# Mutating an antibody Fv against a mobilization protein

The target is a mobilization protein from Gammaproteobacteria.

Target sequence: MLISSFHERQTRNNEKIKQLLNFLKEETYSDFKTLMLLFGFRDHKSLYSLLAKTERMGLIQKHVLESRTMKISLWGITSDGWRWC

Starting Fv, numbered sequentially along each chain: VH: EVQLQESGPSLVKPSQTLSLTCSVTGDSITFKLWSWIRKFPGNKLEYMGYITGSGYTYYHPSLKSRISITRDTSKNQHYLQLSSVTTEDTATYYCANLGRGYWGEGTLVTVSA VL: DIVLTQSPATLSVTPGDSVSLSCRASQSISKSLHWYQQKSHESPRLLIKYADHLMSGIPSRFSGSGSGTDFTLSINSVETEDFGMYFCQQSRSFPYTFGGGTKLEIK

Modelled complex:
Amino acid sequence: MLISSFHERQTRNNEKIKQLLNFLKEETYSDFKTLMLLFGFRDHKSLYSLLAKTERMGLIQKHVLESRTMKISLWGITSDGWRWC
Amino acid sequence: EVQLQESGPSLVKPSQTLSLTCSVTGDSITFKLWSWIRKFPGNKLEYMGYITGSGYTYYHPSLKSRISITRDTSKNQHYLQLSSVTTEDTATYYCANLGRGYWGEGTLVTVSA
Amino acid sequence: DIVLTQSPATLSVTPGDSVSLSCRASQSISKSLHWYQQKSHESPRLLIKYADHLMSGIPSRFSGSGSGTDFTLSINSVETEDFGMYFCQQSRSFPYTFGGGTKLEIK
């Protein structure tokens, strides 16, 4: 991978992480549908990737909750995530 | 700037349904998680449940058979219904966005024959 | 449910005293512990998020510390406006839970 392409991709990933964490600092938790609408992702794979990476970094955590007819996932900011940005 | 206000009857008879409205001004309810919390006599706080910006709900397991939280985004309101109330449901009821620390003024609901 | 135990139930102090309020969780909640103040006939006021972050507009005499299961809210030099109830609340798992409260009252 070219160094410039790596830096560009890393910068863009960090920007998306910052946007996610800044939103979650104000709201604490959010669901997948809200995050898709708010950030304008065009496909679910991109958002799942961001959420998975951010969670592996310890900056958010996933909560799976039962609704009346389905399970829903919420992502909440951790104290590390709150301080990261 | 953001204000939450609970409204509804202050007196409800046992076995009836308690119905409350939370009106939000200064912010949209569409992208936020909105909670209902009640404070019993003696200062005990109980988290009752929430509704998300997408309309998903969570209810405390002890209330699950009796509680309903709904919303109307066009009116910027969300609602609490608690059925089959008893005198043990006497409390001050609050709506809140806990992430931002916004709470309504609270409304005392007394359940009495 | 995660139980939050606050102690003492009541603190009687003179303005100018410094105090510490305890909140203990029944299991680790990392730093997902928040502190509220509630004065008579008012709604709760968020003081501290995530154990140690002082909210904007809250006087610097308030501070928080702790992680895991043991948390402390400290007030340096209590002022007359500080008397009232103090609650901790956890956001580590649903349902959210609150502590039983500590009443800070004038001696």

All structures and effects here are computed rather than measured, with each effect based on how a structure prediction model rates the interface.

## Design 1: VL Y50G/Y96I

VL Tyr50 lies against target Ile77, Ser79 and Trp82 and hydrogen-bonds to the Ile77 backbone, while VL Tyr96 contacts target Tyr29. Predicted binding is essentially unchanged, so the starting Fv remains the reference, the best design so far. Both replacements only graze the target. New contacts elsewhere, including a hydrogen bond from VL Lys49 to the target Lys25 backbone, may compensate.

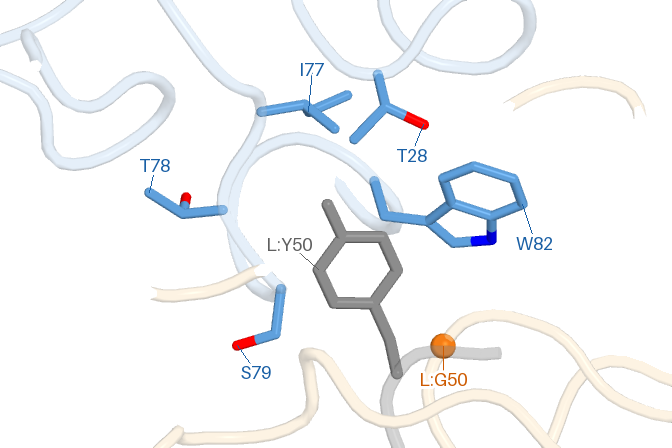
VL Y50G, with the old side chain gray, the new residue orange and target residues, including Ile77, Ser79 and Trp82, blue. These views use one predicted model apiece and draw its polar contacts as dashes; the discussion ignores those that don't recur across predictions.

## Design 2: VH F31I/VL K31D

VH Phe31 rests on target Thr34 and Leu37. VL Lys31 touches target Ser79, close to the likewise positive Arg83. The predicted effect is positive, and this becomes the reference. VH Ile31 meets target Phe23, and VL Asp31 forms a salt bridge with target Arg83. Turning repulsion into attraction plausibly helps, although the pair does not separate the two contributions.

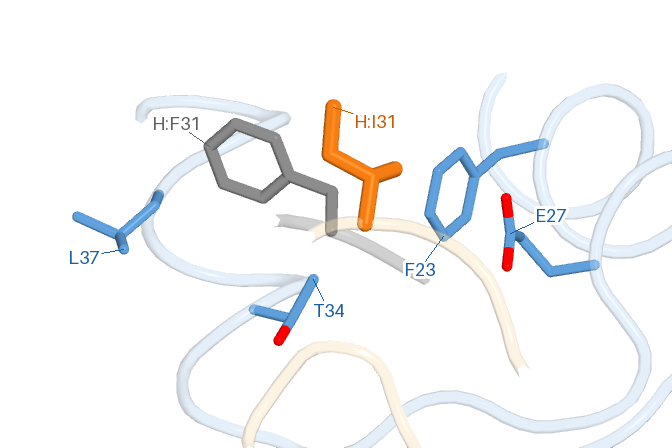
VH F31I with target Phe23, Glu27, Thr34 and Leu37.

## Design 3: VL Y96P

VL Tyr96, in CDR-L3, now contacts target Thr28. Proline is predicted to be helpful and is carried forward. It only brushes target Tyr29, but the pose shifts: VH Ile31 reaches target Leu38, VH Leu33 meets target Leu74, and VH Thr52 hydrogen-bonds to target Asp31. Removing the bulky ring may let VH settle more favorably.

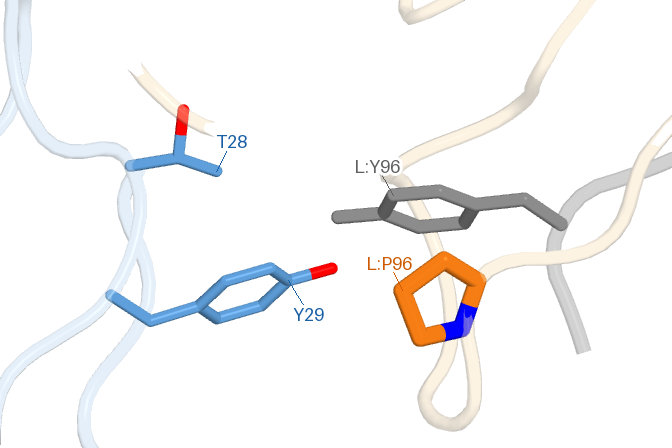
VL Y96P with target Thr28 and Tyr29.

## Design 4: VH K32Y/VL F94P

VH Lys32 forms a salt bridge with target Glu27, and VL Phe94 sits against target Tyr29, His63, Leu65 and Leu74. The design scores far below the reference and is discarded. VH Tyr32 touches target Phe23 and Glu27 without pairing charges, while VL Pro94 misses target Leu74. Either change could be responsible.

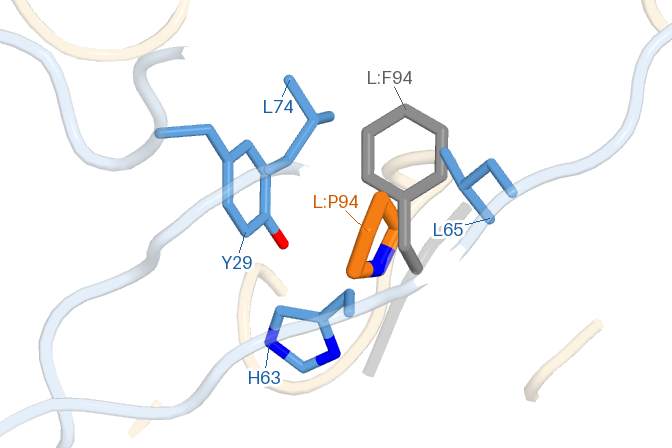
VL F94P with target Tyr29, His63, Leu65 and Leu74.

## Design 5: VH I31N/S54Y

VH Ile31 contacts target Phe23 and Leu38, while VH Ser54 hydrogen-bonds to target Asp31 and touches Lys33. The predicted effect is neutral, and the reference stands. VH Asn31 makes little contact, but VH Tyr54 covers target Lys33, Thr34 and Leu37. That packing may offset the lost hydrogen bonds to target Asp31 and the lost salt bridge from VH Lys32.

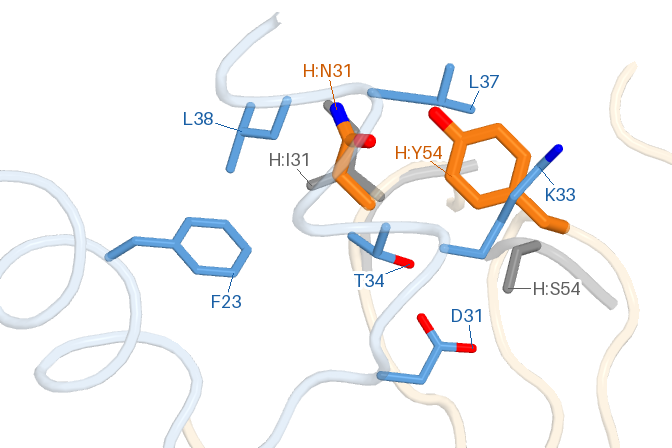
VH I31N/S54Y with target Phe23, Asp31, Lys33, Thr34, Leu37 and Leu38.

## Design 6: VH I31F

VH Ile31, beside target Phe23 and Leu38, reverts to phenylalanine. The mutation is predicted to be harmless, but isoleucine stays in the reference. The ring contacts target Thr34, Leu37 and Leu38. Either hydrophobic residue seems to suit this helical patch, which suggests that VL K31D drives the gain in design 2.

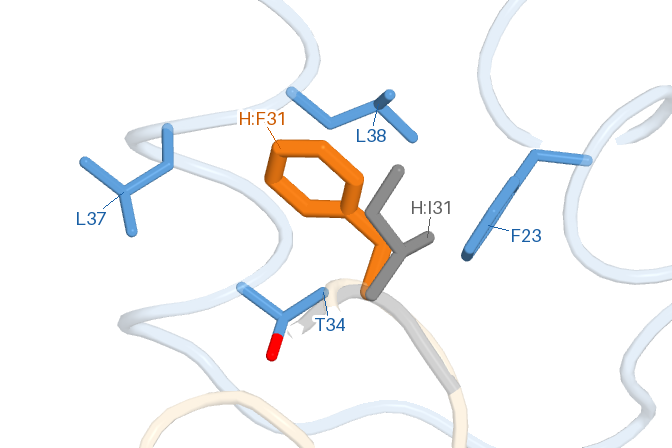
VH I31F with target Phe23, Thr34, Leu37 and Leu38.

## Design 7: VL D52I

VL Asp52, in CDR-L2, forms a salt bridge with target Arg83. Predicted binding is much weaker with isoleucine, so aspartate stays. The new side chain finds no stable contact, and VL Tyr50 loses its backbone hydrogen bond to target Arg83. The aspartate probably holds that arginine in a wider polar network.

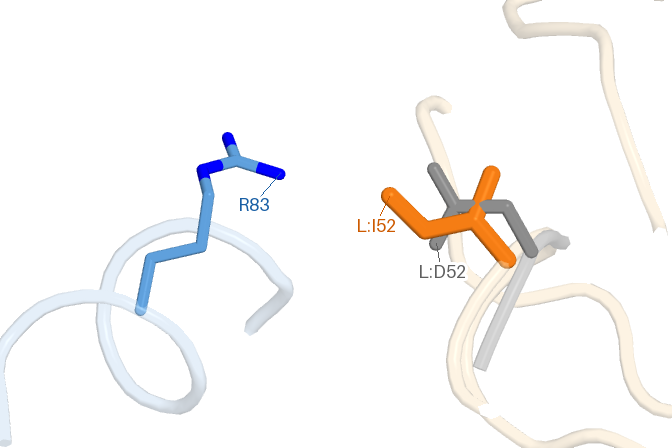
VL D52I with target Arg83.

## Design 8: VH K32T

VH Lys32, in CDR-H1, lies against target Glu27 and pairs with its charge. The modelled interaction gets much weaker, and the mutation is dropped. Threonine still touches the glutamate but forms no salt bridge. That is an incomplete explanation, since designs 5 and 6 lose the same bridge at no net cost. More distant losses may matter: VH Tyr58 leaves target Ile72, and VH Tyr59 loses its backbone hydrogen bond to target Ser67.

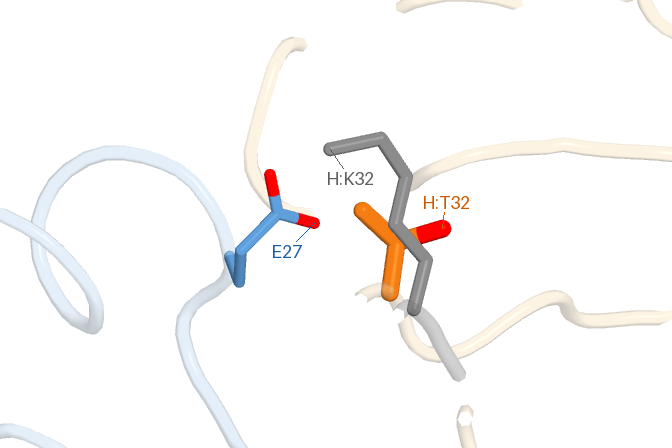
VH K32T with target Glu27.

## Design 9: VL R92L/F94L

In CDR-L3, VL Arg92 grazes target Gln61 and His63, while VL Phe94 covers target Tyr29, His63, Leu65 and Leu74. The predicted effect is strongly negative, and neither mutation is kept. VL Leu92 makes only faint contacts, and VL Leu94, like proline earlier, misses target Leu74. This patch may need the reach of an aromatic ring, though losing the arginine could also contribute.

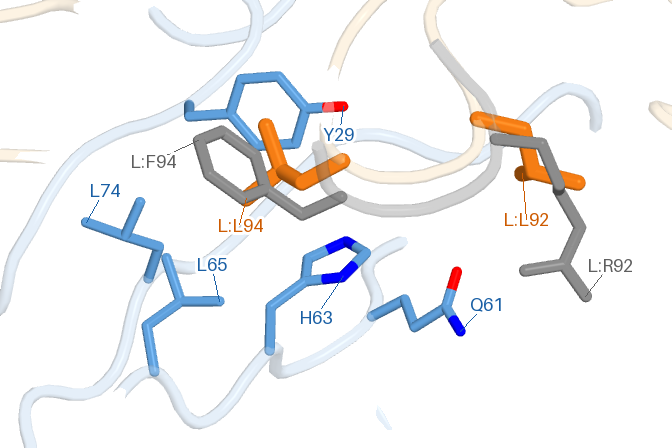
VL R92L/F94L with target Tyr29, Gln61, His63, Leu65 and Leu74.

## Design 10: VH S54L/VL H53L

VH Ser54 hydrogen-bonds to target Asp31 and touches Lys33, and VL His53 leans on target Trp82. The pair is predicted to be very harmful and is set aside. VL Leu53 keeps the tryptophan contact, while VH Leu54 meets target Lys33 and Thr34 without the hydrogen bond. CDR-H1 contacts also rearrange, so no single cause stands out.

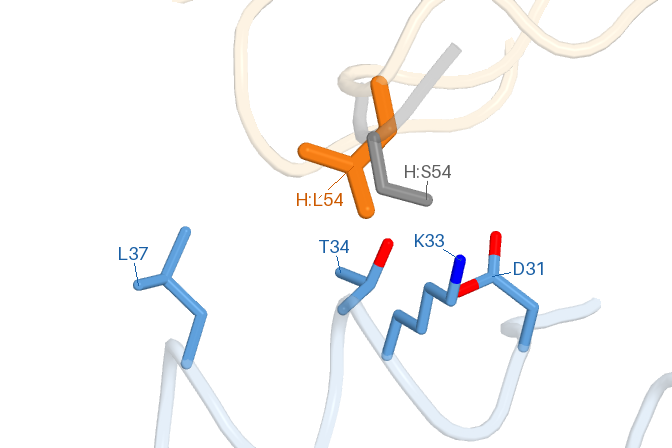
VH S54L with target Asp31, Lys33, Thr34 and Leu37.

## Design 11: VH S54A/VL S32D

VH Ser54 offers its hydroxyl to target Asp31, and VL Ser32 lightly touches target Ser79. This design scores below the reference, which is retained. VH Ala54 makes a backbone hydrogen bond to target Thr34, and VL Asp32 hydrogen-bonds to target Ser79. The missing hydroxyl and reduced packing at target Leu38, His63 and Leu74 may outweigh these gains.

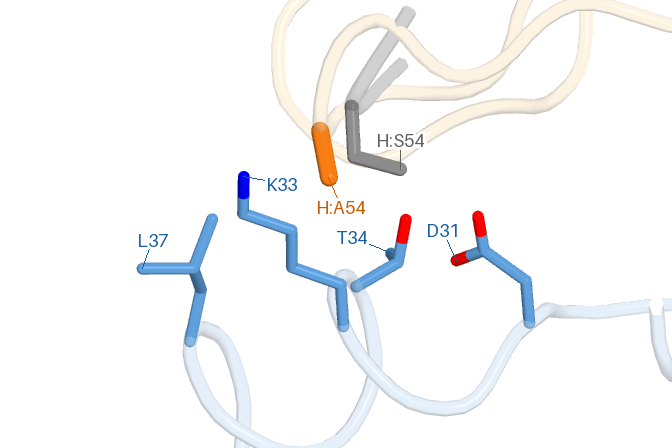
VH S54A with target Asp31, Lys33, Thr34 and Leu37.

## Design 12: VH K32H/Y56G

VH Lys32 pairs with target Glu27, and VH Tyr56, in CDR-H2, rests on target Lys33. Predicted binding is stronger, making this the new reference. VH His32 hydrogen-bonds to target Glu27, while VH Gly56 scarcely reaches target Asp31. New backbone hydrogen bonds join VH Leu33 to target Glu27 and VH Ser54 to target Thr34. Histidine keeps a polar link that threonine and tyrosine do not make, and glycine may give its loop room to settle. Either could account for the gain.

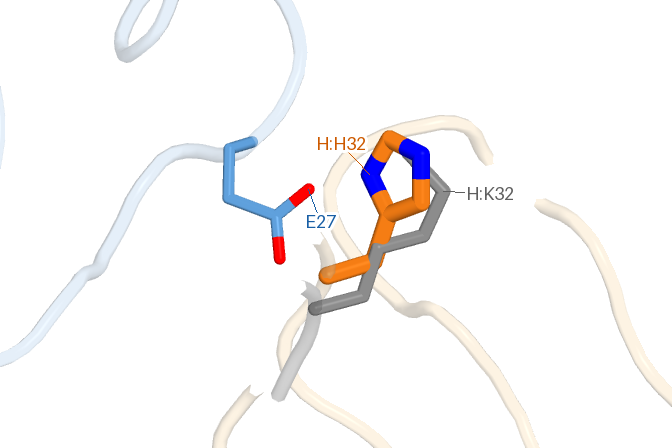
VH K32H with target Glu27.

## Design 13: VH Y59F/VL Y50I

VH Tyr59 touches target Arg68, and VL Tyr50 touches target Ser79 and Trp82. Their backbones hydrogen-bond to target Ser67 and Arg83, respectively. The design scores about level with the reference and is not adopted. Both backbone bonds survive, as does packing against target Arg68 and Trp82, which probably explains the tolerance.

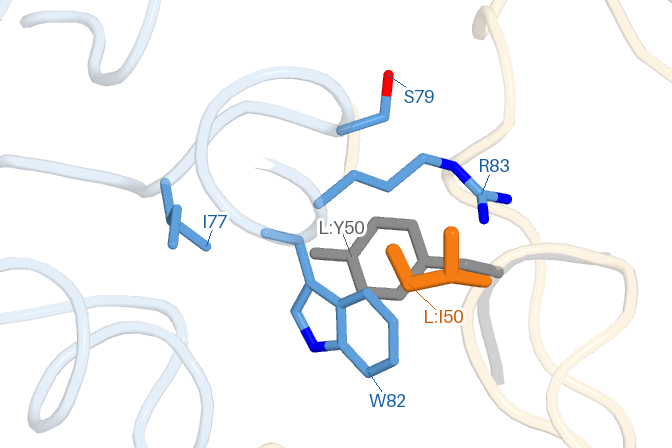
VL Y50I with target Ile77, Ser79, Trp82 and Arg83.

## Design 14: VH T52I/G99E

VH Thr52 hydrogen-bonds to target Asp31, and VH Gly99, in CDR-H3, skims target Glu26, Glu27 and Thr28. Predicted binding is far weaker, and the reference holds. The model cannot place this Fv reliably, so its contacts cannot be read. Losing a hydroxyl and bringing a glutamate near two others are both plausible causes.

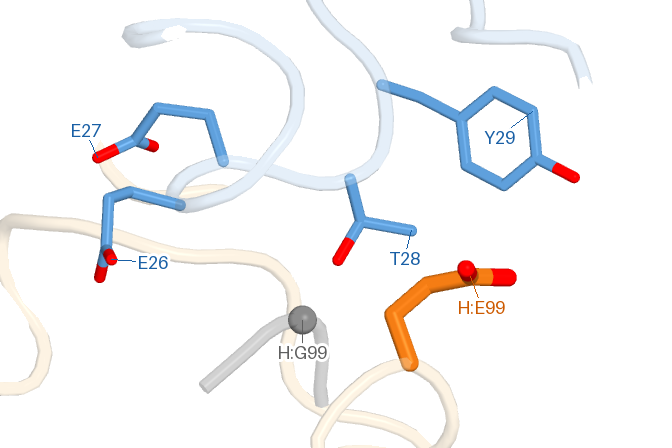
VH G99E with target Glu26, Glu27, Thr28 and Tyr29.

## Design 15: VL F94Y

VL Phe94 now contacts target Tyr29, Leu65 and Leu74. With tyrosine the modelled interaction gets weaker, so phenylalanine stays. The new ring touches the same residues, leaving the result unexplained by contacts. A hydroxyl may be costly to bury in this largely nonpolar patch.

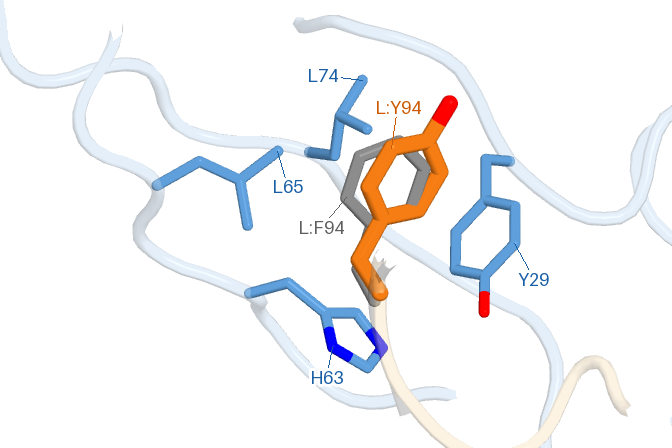
VL F94Y with target Tyr29, His63, Leu65 and Leu74.

## The best design and what the predictions favor

Design 12 is the best overall, carrying VH F31I/K32H/Y56G and VL K31D/Y96P. It scores far above the starting Fv, and its interface is predicted with confidence.

Final sequence: VH: EVQLQESGPSLVKPSQTLSLTCSVTGDSITIHLWSWIRKFPGNKLEYMGYITGSGGTYYHPSLKSRISITRDTSKNQHYLQLSSVTTEDTATYYCANLGRGYWGEGTLVTVSA VL: DIVLTQSPATLSVTPGDSVSLSCRASQSISDSLHWYQQKSHESPRLLIKYADHLMSGIPSRFSGSGSGTDFTLSINSVETEDFGMYFCQQSRSFPPTFGGGTKLEIK

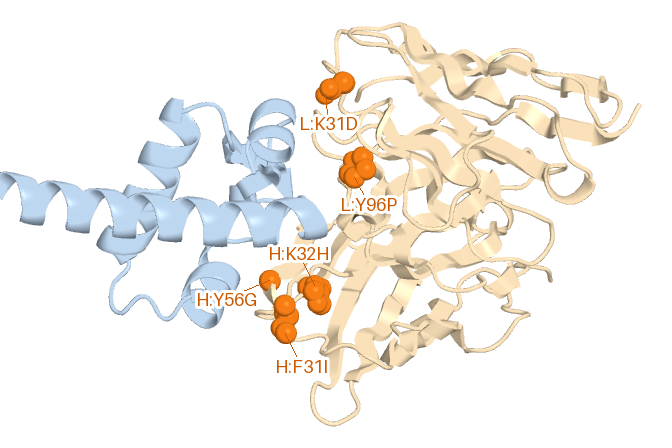
The final complex, with the target pale blue, the Fv pale orange and side chains that differ from the start as orange spheres.

The predictions favor acidic side chains at VL positions 31 and 52, facing target Arg83, and phenylalanine at VL 94 against target Tyr29, Leu65 and Leu74. Target Glu27 appears best served by a donor that can reach it, histidine or lysine, at VH 32. The best design also keeps small hydroxyl side chains at VH 52 and 54 for target Asp31, although neither position is tested alone.

Bulk is not always needed. Proline scores above tyrosine at VL 96, glycine is accommodated at VH 56, and VL 50 accepts smaller residues in the pairs tried. VH 31 takes isoleucine or phenylalanine about equally.

The predictions argue against isoleucine at VL 52, threonine at VH 32 and an added hydroxyl at VL 94. Less certainly, because the evidence comes from paired mutations, they disfavor shrinking VL Phe94 or placing negative charge beside target Glu26 and Glu27.